Designing a nanobody against ribonuclease T

The target, ribonuclease T from Gammaproteobacteria: MKDTDSQTPPDTATTPSIAERFRGFLPVVVDVETAGFNAQTDALLEIACIPILMDEQGKLYQGKALGAHIEPFAGANLEASALKFTGINPNSPMRKAISEDEKTALRRIFKALKAIKKEHGCRQCILVGHNAHFDLGFLNAAIARTNSKNHSPFHAFSVLDTATLAALSFGHTVLARTCVMAGIEFNNDNAHSALYDTQKTAELFCKICNETPMLNKSAQTDDLSKNNED

The starting nanobody, numbered sequentially along its chain: EVQLQASGGGLVQAGGSLRLSCAASGSSDYDLSFAWYRQSPGKERELVAKSSADGGSYADSVKGRFTISNDAAKNTVDLQMNSLKPEDTAVYYCNAVLRGYRGGALVAVRVWGQGTQVTVSS

Predicted complex (target, then binder):
């Protein structure tokens, strides 16, 4: 007769979740289009956000994109070279018909992100970007202009930077080059659309994280013990 | 393919109240921003209220009397109209700006509902 085993059900704490992967942070890939390089004076023109989620197998994937075409704030500087580079005409009646002021856009996007982070058990969002300080700078300047600090789900200064991850993984930092090296399709004709670059940054982030084991090995501890023997 | 269906209009005496409702169908792939407009006979269509994450913004002529609210779970937007005046008589239109991803780009399009008549008698 075989012994009857008393088994507890499998521990559901072993089910992977995005909340556990980054210790309560929901990664949100952000890219902006701007009318210059100075976050304090130059207009924020577009923003795109993609929350990063996790499936039942523990693989990261892109959530639903959020974004806005943004009316320049009052008194904003519009560098002609930046407008030419992006192809954005903020004075076009067609663009004005679908644009939002900064406060309206940010509060809408932040409310949606707060719902997503709550749904997935996260405490806060962390900005993911390619050269992320640029996007965070413009986001924080817009938050300050609109008095939206208490509405923002984002950590004020912490980011995850795919340029750093790309340097670690491939030895290169340029988004287009790194995507090609990662086997991610990249069409240069679509570059500089906030949503396209956000989507490609999200693909890169997910691919690197999904294919790179976390460095949490008890074997390193064992090696250190051996090295310390006298 | 997104359709907006407005309801709740009618005839009401001055000082009364009405609640307009607008439901979006076919919208599950989109992020929606709702507004209410109205058009009185012989006048241009005007913005009445715009929904926002902070509640809403309003035309000066309706501030304190009208309240816009939305229910994201139902994809509906309502306009509560209190202390109605004869000058509020108009056809009321709901409106949404739909934002989504198509072909590698952020796209936005404005969609209008059918009008619903509101008549305020003295």
């Amino acid at each position: 007769m075989k012994d009857t085993d008393s088994q507890t059900p499998p521990d559901t704490a072993t089910t992977p979740s995005i909340a556990e992967r980054f210790r309560g942070f929901l990664p949100v890939v952000v890219d902006v289009e701007t009318a210059g390089f100075n976050a304090q004076t130059d207009a924020l023109l577009e923003i795109a956000c993609i929350p990063i989620l996790m499936d039942e197998q523990g693989k990261l994937y892109q959530g639903k994109a959020l974004g806005a075409h943004i009316e320049p704030f009052a008194g904003a500087n519009l560098e002609a070279s930046a407008l030419k580079f992006t192809g954005i005409n903020p004075n076009s009646p067609m663009r004005k018909a679908i644009s939002e002021d900064e406060k309206t856009a940010l509060r809408r996007i932040f409310k949606a992100l707060k719902a997503i982070k709550k749904e997935h058990g996260c405490r806060q969002c962390i900005l993911v970007g390619h050269n992320a300080h640029f996007d965070l700078g413009f986001l924080n300047a817009a938050i300050a202009r609109t008095n939206s600090k208490n509405h923002s789900p984002f950590h004020a200064f912490s980011v995850l930077d795919t340029a750093t991850l790309a340097a670690l993984s491939f030895g290169h930092t340029v988004l287009a080059r790194t995507c090609v090296m990662a086997g991610i399709e990249f069409n240069n004709d679509n570059a500089h659309s906030a949503l396209y670059d956000t989507q490609k940054t999200a693909e890169l982030f997910c691919k690197i994280c999904n294919e790179t084991p976390m460095l949490n090995k008890s074997a390193q501890t064992d090696d250190l013990s051996k090295n310390n023997e006298d | 393919e997104v359709q907006l269906q407005a309801s709740g209009g009618g005839l009401v005496q001055a000082g009364g109240s009405l609640r307009l409702s607008c439901a979006a169908s076919g919208s599950s792939d989109y992020d929606l921003s709702f507004a209410w407009y109205r058009q009185s006979p012989g006048k241009e269509r005007e913005l009445v209220a715009k929904s926002s994450a902070d509640g809403g913004s309003y035309a000066d002529s309706v501030k304190g009397r009208f309240t816009i609210s939305n229910d994201a779970a139902k994809n509906t937007v309502d306009l509560q109209m209190n202390s109605l005046k004869p000058e509020d008589t108009a056809v009321y239109y709901c409106n949404a700006v739909l934002r989504g991803y198509r072909g590698g780009a952020l796209v936005a399009v404005r969609v209008w509902g059918q009008g619903t008549q509101v008549t305020v008698s003295s």

All structures and outcomes here were computed, and none was checked by experiment.

1. We began with Arg110→Gln in the binder's CDR3, where arginine hydrogen-bonded to the backbone of the target's Ala97. Our model estimated that the mutation boosted binding. Glutamine only brushed Ala97 and Ile98, but elsewhere the binder's Lys50 and Ala53 gained hydrogen bonds to target Ser99 and Thr104, while its Asp54 lost a salt bridge to target Arg107. The shorter, neutral side chain may have let the binder settle differently. This design became the current lead.

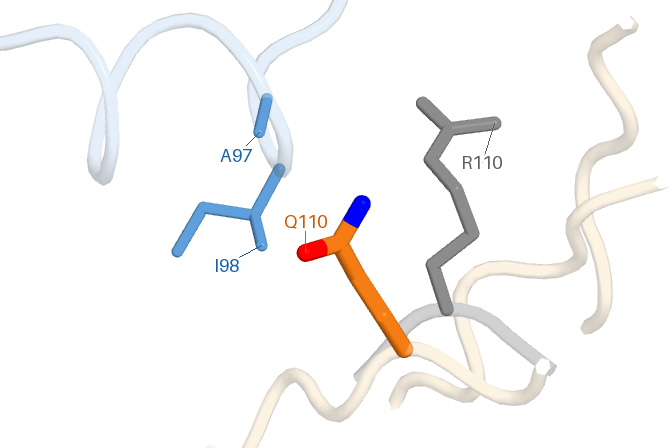
Arg110→Gln beside target Ala97 and Ile98, with the old side chain in gray, the new one in orange and target residues in blue. The close-ups each come from a single predicted structure, whose polar contacts are dashed; some don't hold up in repeat predictions, and the text doesn't count them.

2. Next came Leu106→Lys in CDR3. Leucine rested on the target strand at Gly67, Ala68 and His69, and on Leu195 in a nearby loop. The bottom line was much poorer predicted binding. No reliable pose emerged, so there were no new contacts to read, but burying a charge against this largely nonpolar patch was probably costly.

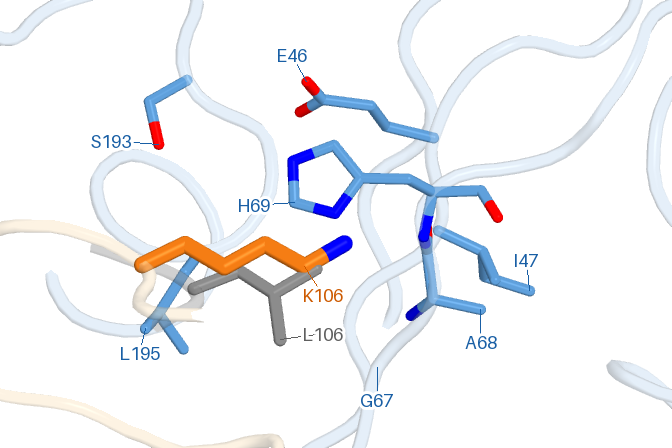
Leu106→Lys with target residues including Gly67, Ala68, His69 and Leu195.

3. Consider Ala53→Asn in CDR2, where alanine packed against target Lys103 and Thr104 and made a backbone hydrogen bond to the latter. This mutation worsened modelled binding sharply. Asparagine lay farther along the target helix, bonding to the backbone of Arg107 and touching Lys111, while the binder's Asp31 and Asp54 gained salt bridges. Those gains did not explain the result; perhaps such a close approach to the helix suited a small residue.

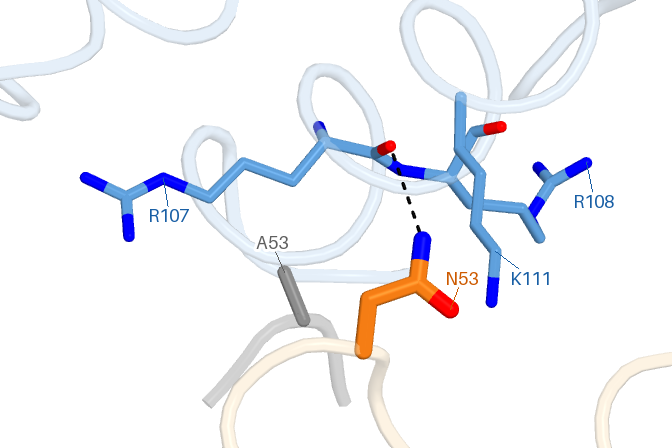
Ala53→Asn near target Arg107, Arg108 and Lys111, with the old binder laid onto the new pose.

4. Asp54→Thr changed the neighbouring CDR2 residue, which formed a salt bridge with target Lys103. Probably, it left the binder holding the target far less tightly, according to the prediction. Threonine still touched Lys103 but could not pair with its charge. This stretch of the target, rich in lysine and arginine, seemed to favor an acidic partner.

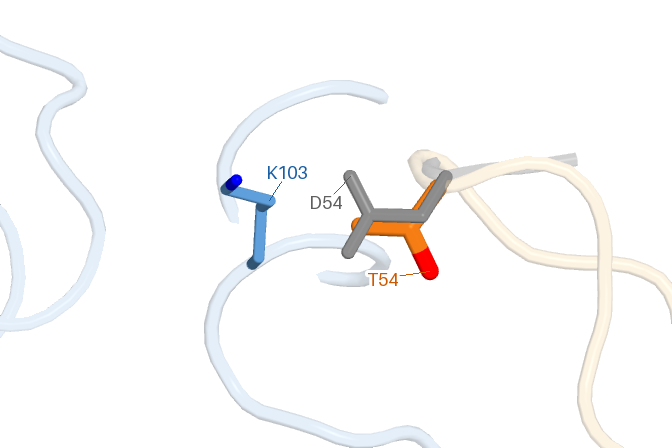
Asp54→Thr beside target Lys103.

5. With Ser52→Arg, also in CDR2, we replaced a serine that just grazed target Asp101 and Thr104. Our model estimated that binding hardly changed. Arginine packed against Asp101 and formed a salt bridge with it, a gain perhaps offset by the cost of immobilizing a long side chain and stripping away its water. The current lead stayed as it was.

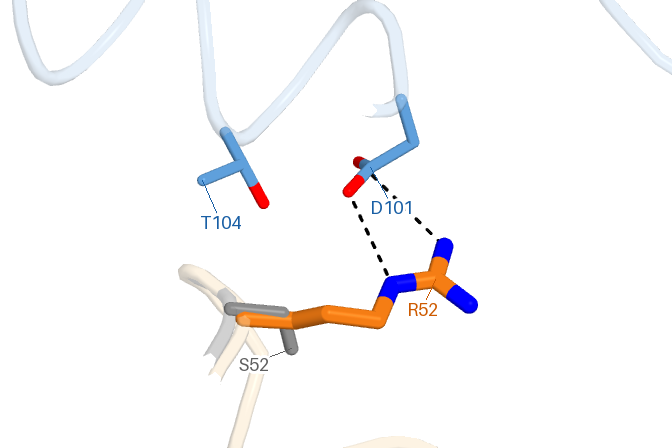
Ser52→Arg with target Asp101 and Thr104.

6. Then came Arg99→Asn in CDR3. Arginine hydrogen-bonded to the backbone of target Ile98 and both packed and formed a salt bridge with Glu100, despite lying near the target's positive Arg108. The bottom line here was far poorer computed binding. Asparagine made only glancing contact with these residues and Gly67, apparently lacking both the reach and the charge required.

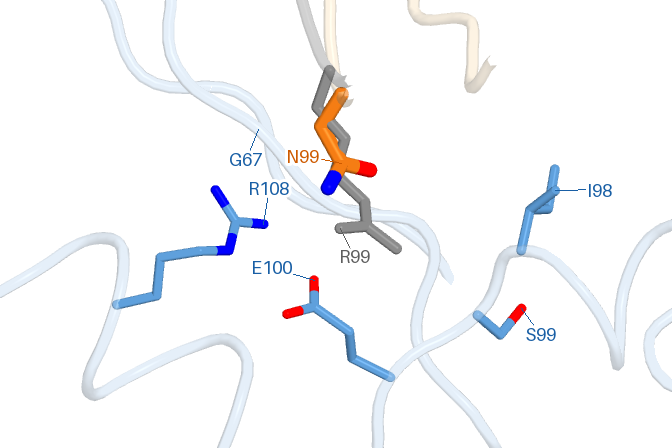
Arg99→Asn among target Gly67, Ile98, Ser99, Glu100 and Arg108.

7. Take the pair Ser52→Thr in CDR2 and Leu106→Phe in CDR3. Serine skimmed target Asp101 and Thr104, while leucine covered Gly67, Ala68, His69 and Leu195. Together, the mutations improved predicted binding. Threonine packed on Thr104, and phenylalanine lay across Ala65, Leu66, Gly67 and Leu195. Both added nonpolar surface, which plausibly improved the fit, though neither could be credited separately. Both joined Gln110 in the current lead.

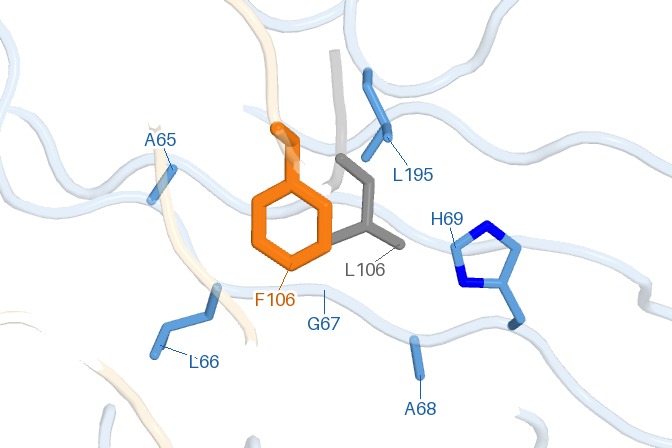
Leu106→Phe against target Ala65, Leu66, Gly67, Ala68, His69 and Leu195.

8. Gln110→Trp returned to the CDR3 position that lightly touched target Ala97 and Ile98. The prediction suggested that this left the binder attached less tightly. Tryptophan packed on Ala97 and restored a hydrogen bond to its backbone, but the binder's Thr52 lost contact with target Thr104. Arginine and tryptophan had now both made that bond and fared worse than glutamine, so a large residue here may have disturbed the fit elsewhere.

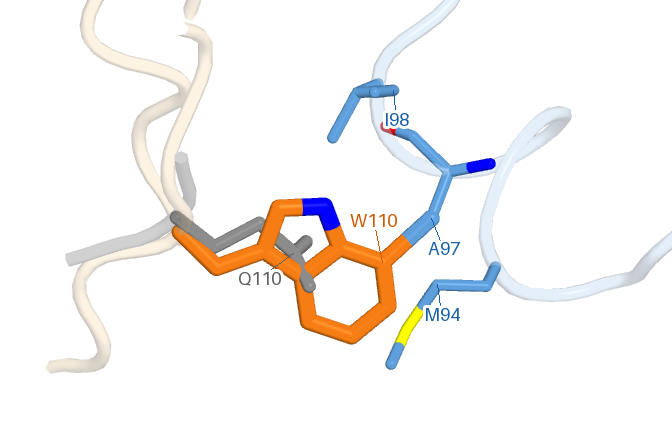
Gln110→Trp near target Met94, Ala97 and Ile98.

9. Val109→Pro altered a CDR3 residue with no lasting target contact. Our model estimated that it diminished binding. Proline made no steady contact either, and the binder's Arg99 gained packing against target Arg108, so the contacts offered no clear explanation. Proline restricts the backbone and lacks an amide hydrogen, which may have changed the shape of CDR3.

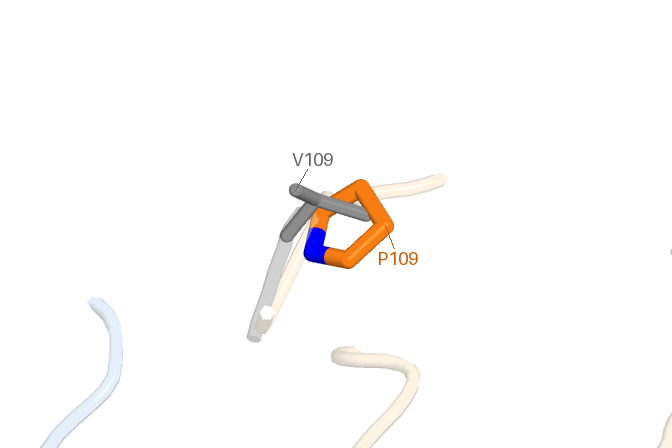
Val109→Pro, with no target residue close enough to be drawn.

10. In CDR1, Ser33→Glu replaced a serine that hydrogen-bonded to target Glu100. The bottom line was a large drop in predicted binding. The new glutamate put its negative charge beside that of Glu100, and the pose shifted. Some contacts formed elsewhere, but the binder's Lys50 lost its links to target Glu71 and Ser99, and Thr52 left target Thr104. Repulsion between the acids was the likely cause.

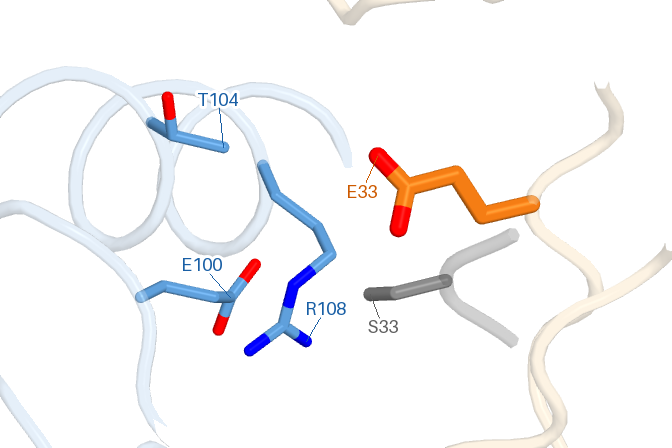
Ser33→Glu with target Glu100, Thr104 and Arg108.

11. Now consider Arg99→Gln, at the CDR3 arginine that engaged target Glu100 and the Ile98 backbone. It worsened binding in the model. Glutamine kept the backbone hydrogen bond but lost the packing and salt bridge with Glu100, and the binder's Thr52 came off target Thr104. The penalty was milder than asparagine's had been on an earlier lead, suggesting that reaching Ile98 helped but could not replace the charge pair.

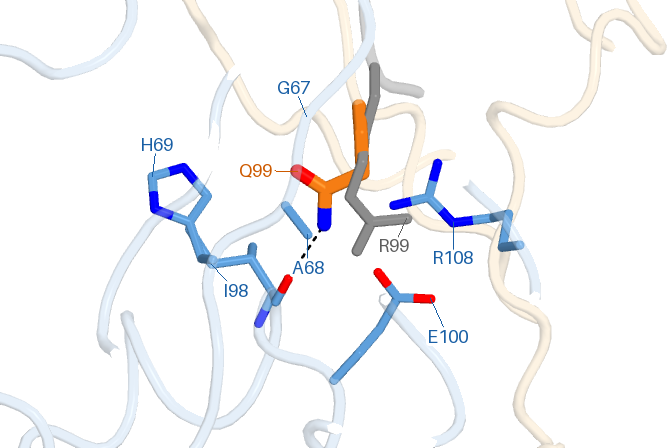
Arg99→Gln among target residues including Ile98, Glu100 and Arg108.

12. We then combined Ser33→Arg in CDR1 with Arg99→Ile in CDR3. Both original residues contacted target Glu100, and arginine also bonded to the Ile98 backbone. Probably, the pair left the binder gripping much less tightly, since the model could not place it with confidence. Isoleucine's side chain could supply neither a hydrogen bond nor a salt bridge, and arginine at 33 may have been crowded, but their effects could not be separated.

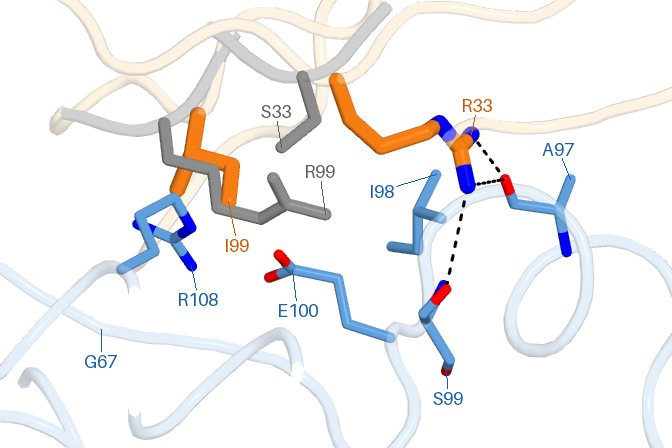
Arg99→Ile and Ser33→Arg with target residues including Ile98, Glu100 and Arg108.

13. Leu32→Ile changed a CDR1 residue that had no consistent contact with the target. Our model estimated that it strengthened binding. Isoleucine made no such contact either, yet the interface rearranged. The binder's Tyr30 gained a backbone hydrogen bond to target Lys64, Ala53 packed on Lys111, and Asp54 formed a salt bridge with Arg107. Meanwhile, binder Ser33 and Lys50 lost their polar links to the target. Branching nearer the backbone may have reshaped CDR1, and this design became the current lead.

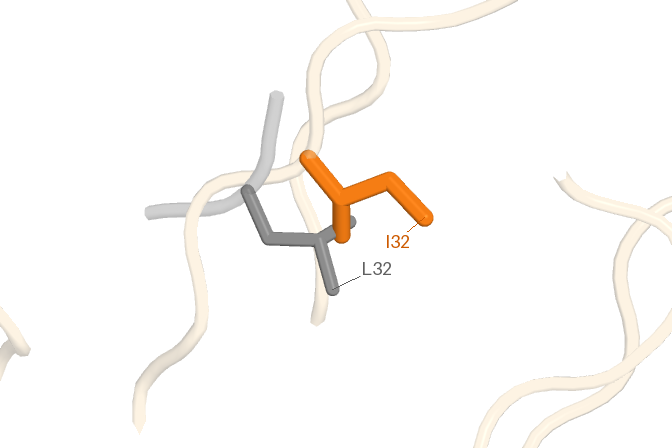
Leu32→Ile, with no target residue near enough to be shown.

14. Next door in CDR1, Asp31→Thr replaced an aspartate that formed a salt bridge with target Arg108. The bottom line was much weaker modelled binding. Threonine scarcely reached Arg108, and the pose moved. The binder's Lys50 recovered its contacts, but Tyr30 lost target Lys64, and Ala53 left Arg107 and Lys111. The charge pair had probably helped hold the binder in position against this helix.

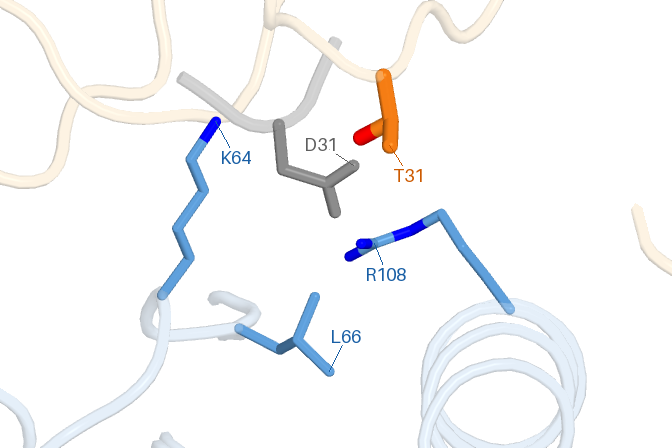
Asp31→Thr with target Lys64, Leu66 and Arg108.

15. Consider Ala105→Ile together with Ala108→Asn, both in CDR3. The first alanine grazed target Ala194, and the second packed on Ile98. The combination lowered predicted binding. Isoleucine only brushed Leu195, while asparagine kept the Ile98 contact and added a hydrogen bond to His69. However, the pose shifted, and the contacts of binder Tyr30, Ala53 and Asp54 with target Lys64, Lys111 and Arg107 were lost. Added bulk at either position might have been responsible.

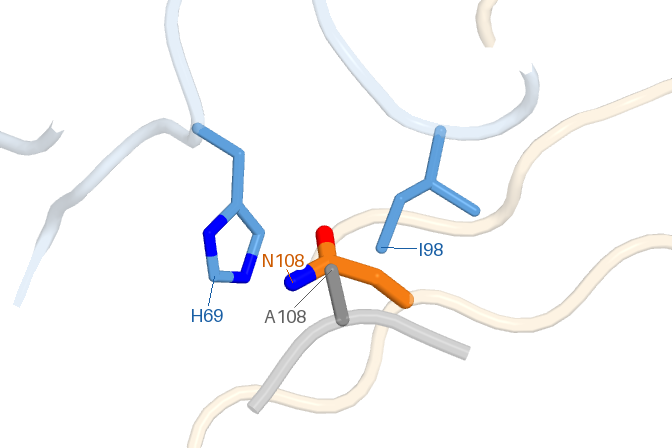
Ala108→Asn beside target His69 and Ile98.

16. Arg99→Tyr replaced the CDR3 arginine, which by now packed on target Arg108 as well as engaging Glu100 and Ile98. In all likelihood, by the model's account, it left the binder holding on far less tightly. Tyrosine packed on Glu100 and Arg108 but made neither the salt bridge nor the backbone hydrogen bond. Binder Tyr30 and Ala53 also lost contacts. Filling the space was apparently no substitute for arginine's polar interactions.

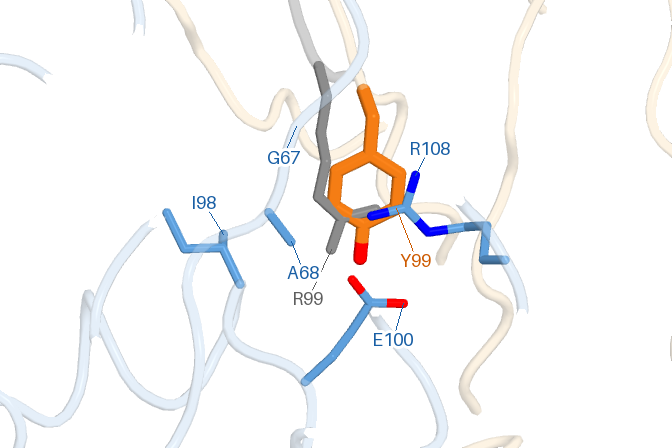
Arg99→Tyr among target Gly67, Ala68, Ile98, Glu100 and Arg108.

17. We paired Asp29→Tyr in CDR1 with Ala108→Trp in CDR3. Aspartate lay just within reach of target Lys64, and alanine rested on Ile98. Our model estimated that the pair greatly diminished binding. Tyrosine still only grazed Lys64, while tryptophan packed on His69 and Leu195 in place of Ile98. The pose shifted, again breaking contacts made by binder Tyr30, Ala53 and Asp54. The large tryptophan may have displaced the binder, though losing the aspartate could also have mattered.

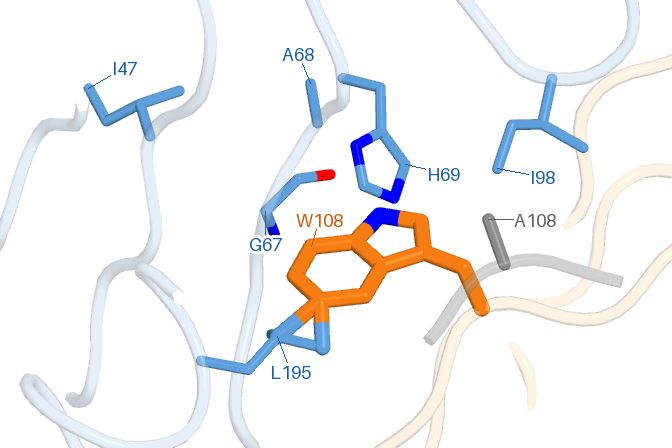
Ala108→Trp among target residues including His69, Ile98 and Leu195.

The best design overall was therefore design 13, carrying Leu32→Ile, Ser52→Thr, Leu106→Phe and Arg110→Gln. It had a confidently modelled interface and was predicted to bind far better than the starting nanobody.

Its sequence: EVQLQASGGGLVQAGGSLRLSCAASGSSDYDISFAWYRQSPGKERELVAKSTADGGSYADSVKGRFTISNDAAKNTVDLQMNSLKPEDTAVYYCNAVLRGYRGGAFVAVQVWGQGTQVTVSS

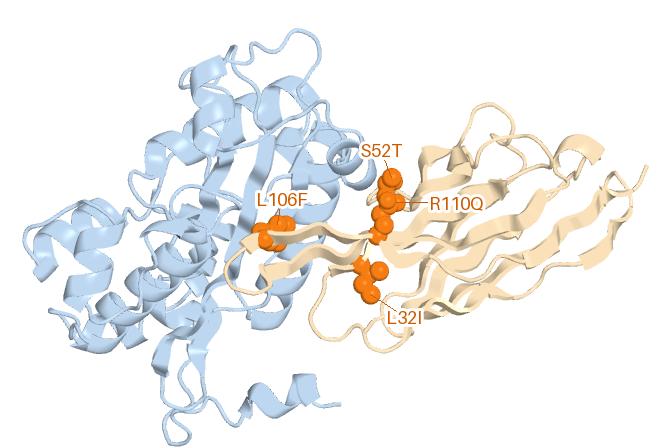
The whole final complex, with the target in pale blue, the binder in pale orange and the side chains that differ from the start as orange spheres.

So what did this target want? The predictions favored matched charges: binder Asp31 and Asp54 facing the basic helix at target Arg108 and Arg107, and binder Arg99 reaching both Glu100 and the Ile98 backbone. They favored a hydrophobic residue at binder position 106, with phenylalanine covering target Leu66, Gly67 and Leu195. Binder Tyr101, never varied, packed and hydrogen-bonded around target Leu195, Thr198 and Gln199, while Val97, Ala108 and Gln110 gathered around target Ile98. A small alanine suited binder position 53, and isoleucine at 32 seemed to help indirectly.

The predictions argued against replacing those charged residues, and against lysine at binder position 106, glutamate at 33, proline at 109 and tryptophan at 110. Enlarging Ala108 also looked unpromising, though it was only tried alongside other mutations. Above all, they favored modest changes that suited the whole interface, since a new hydrogen bond or salt bridge at the mutated site often brought no predicted gain.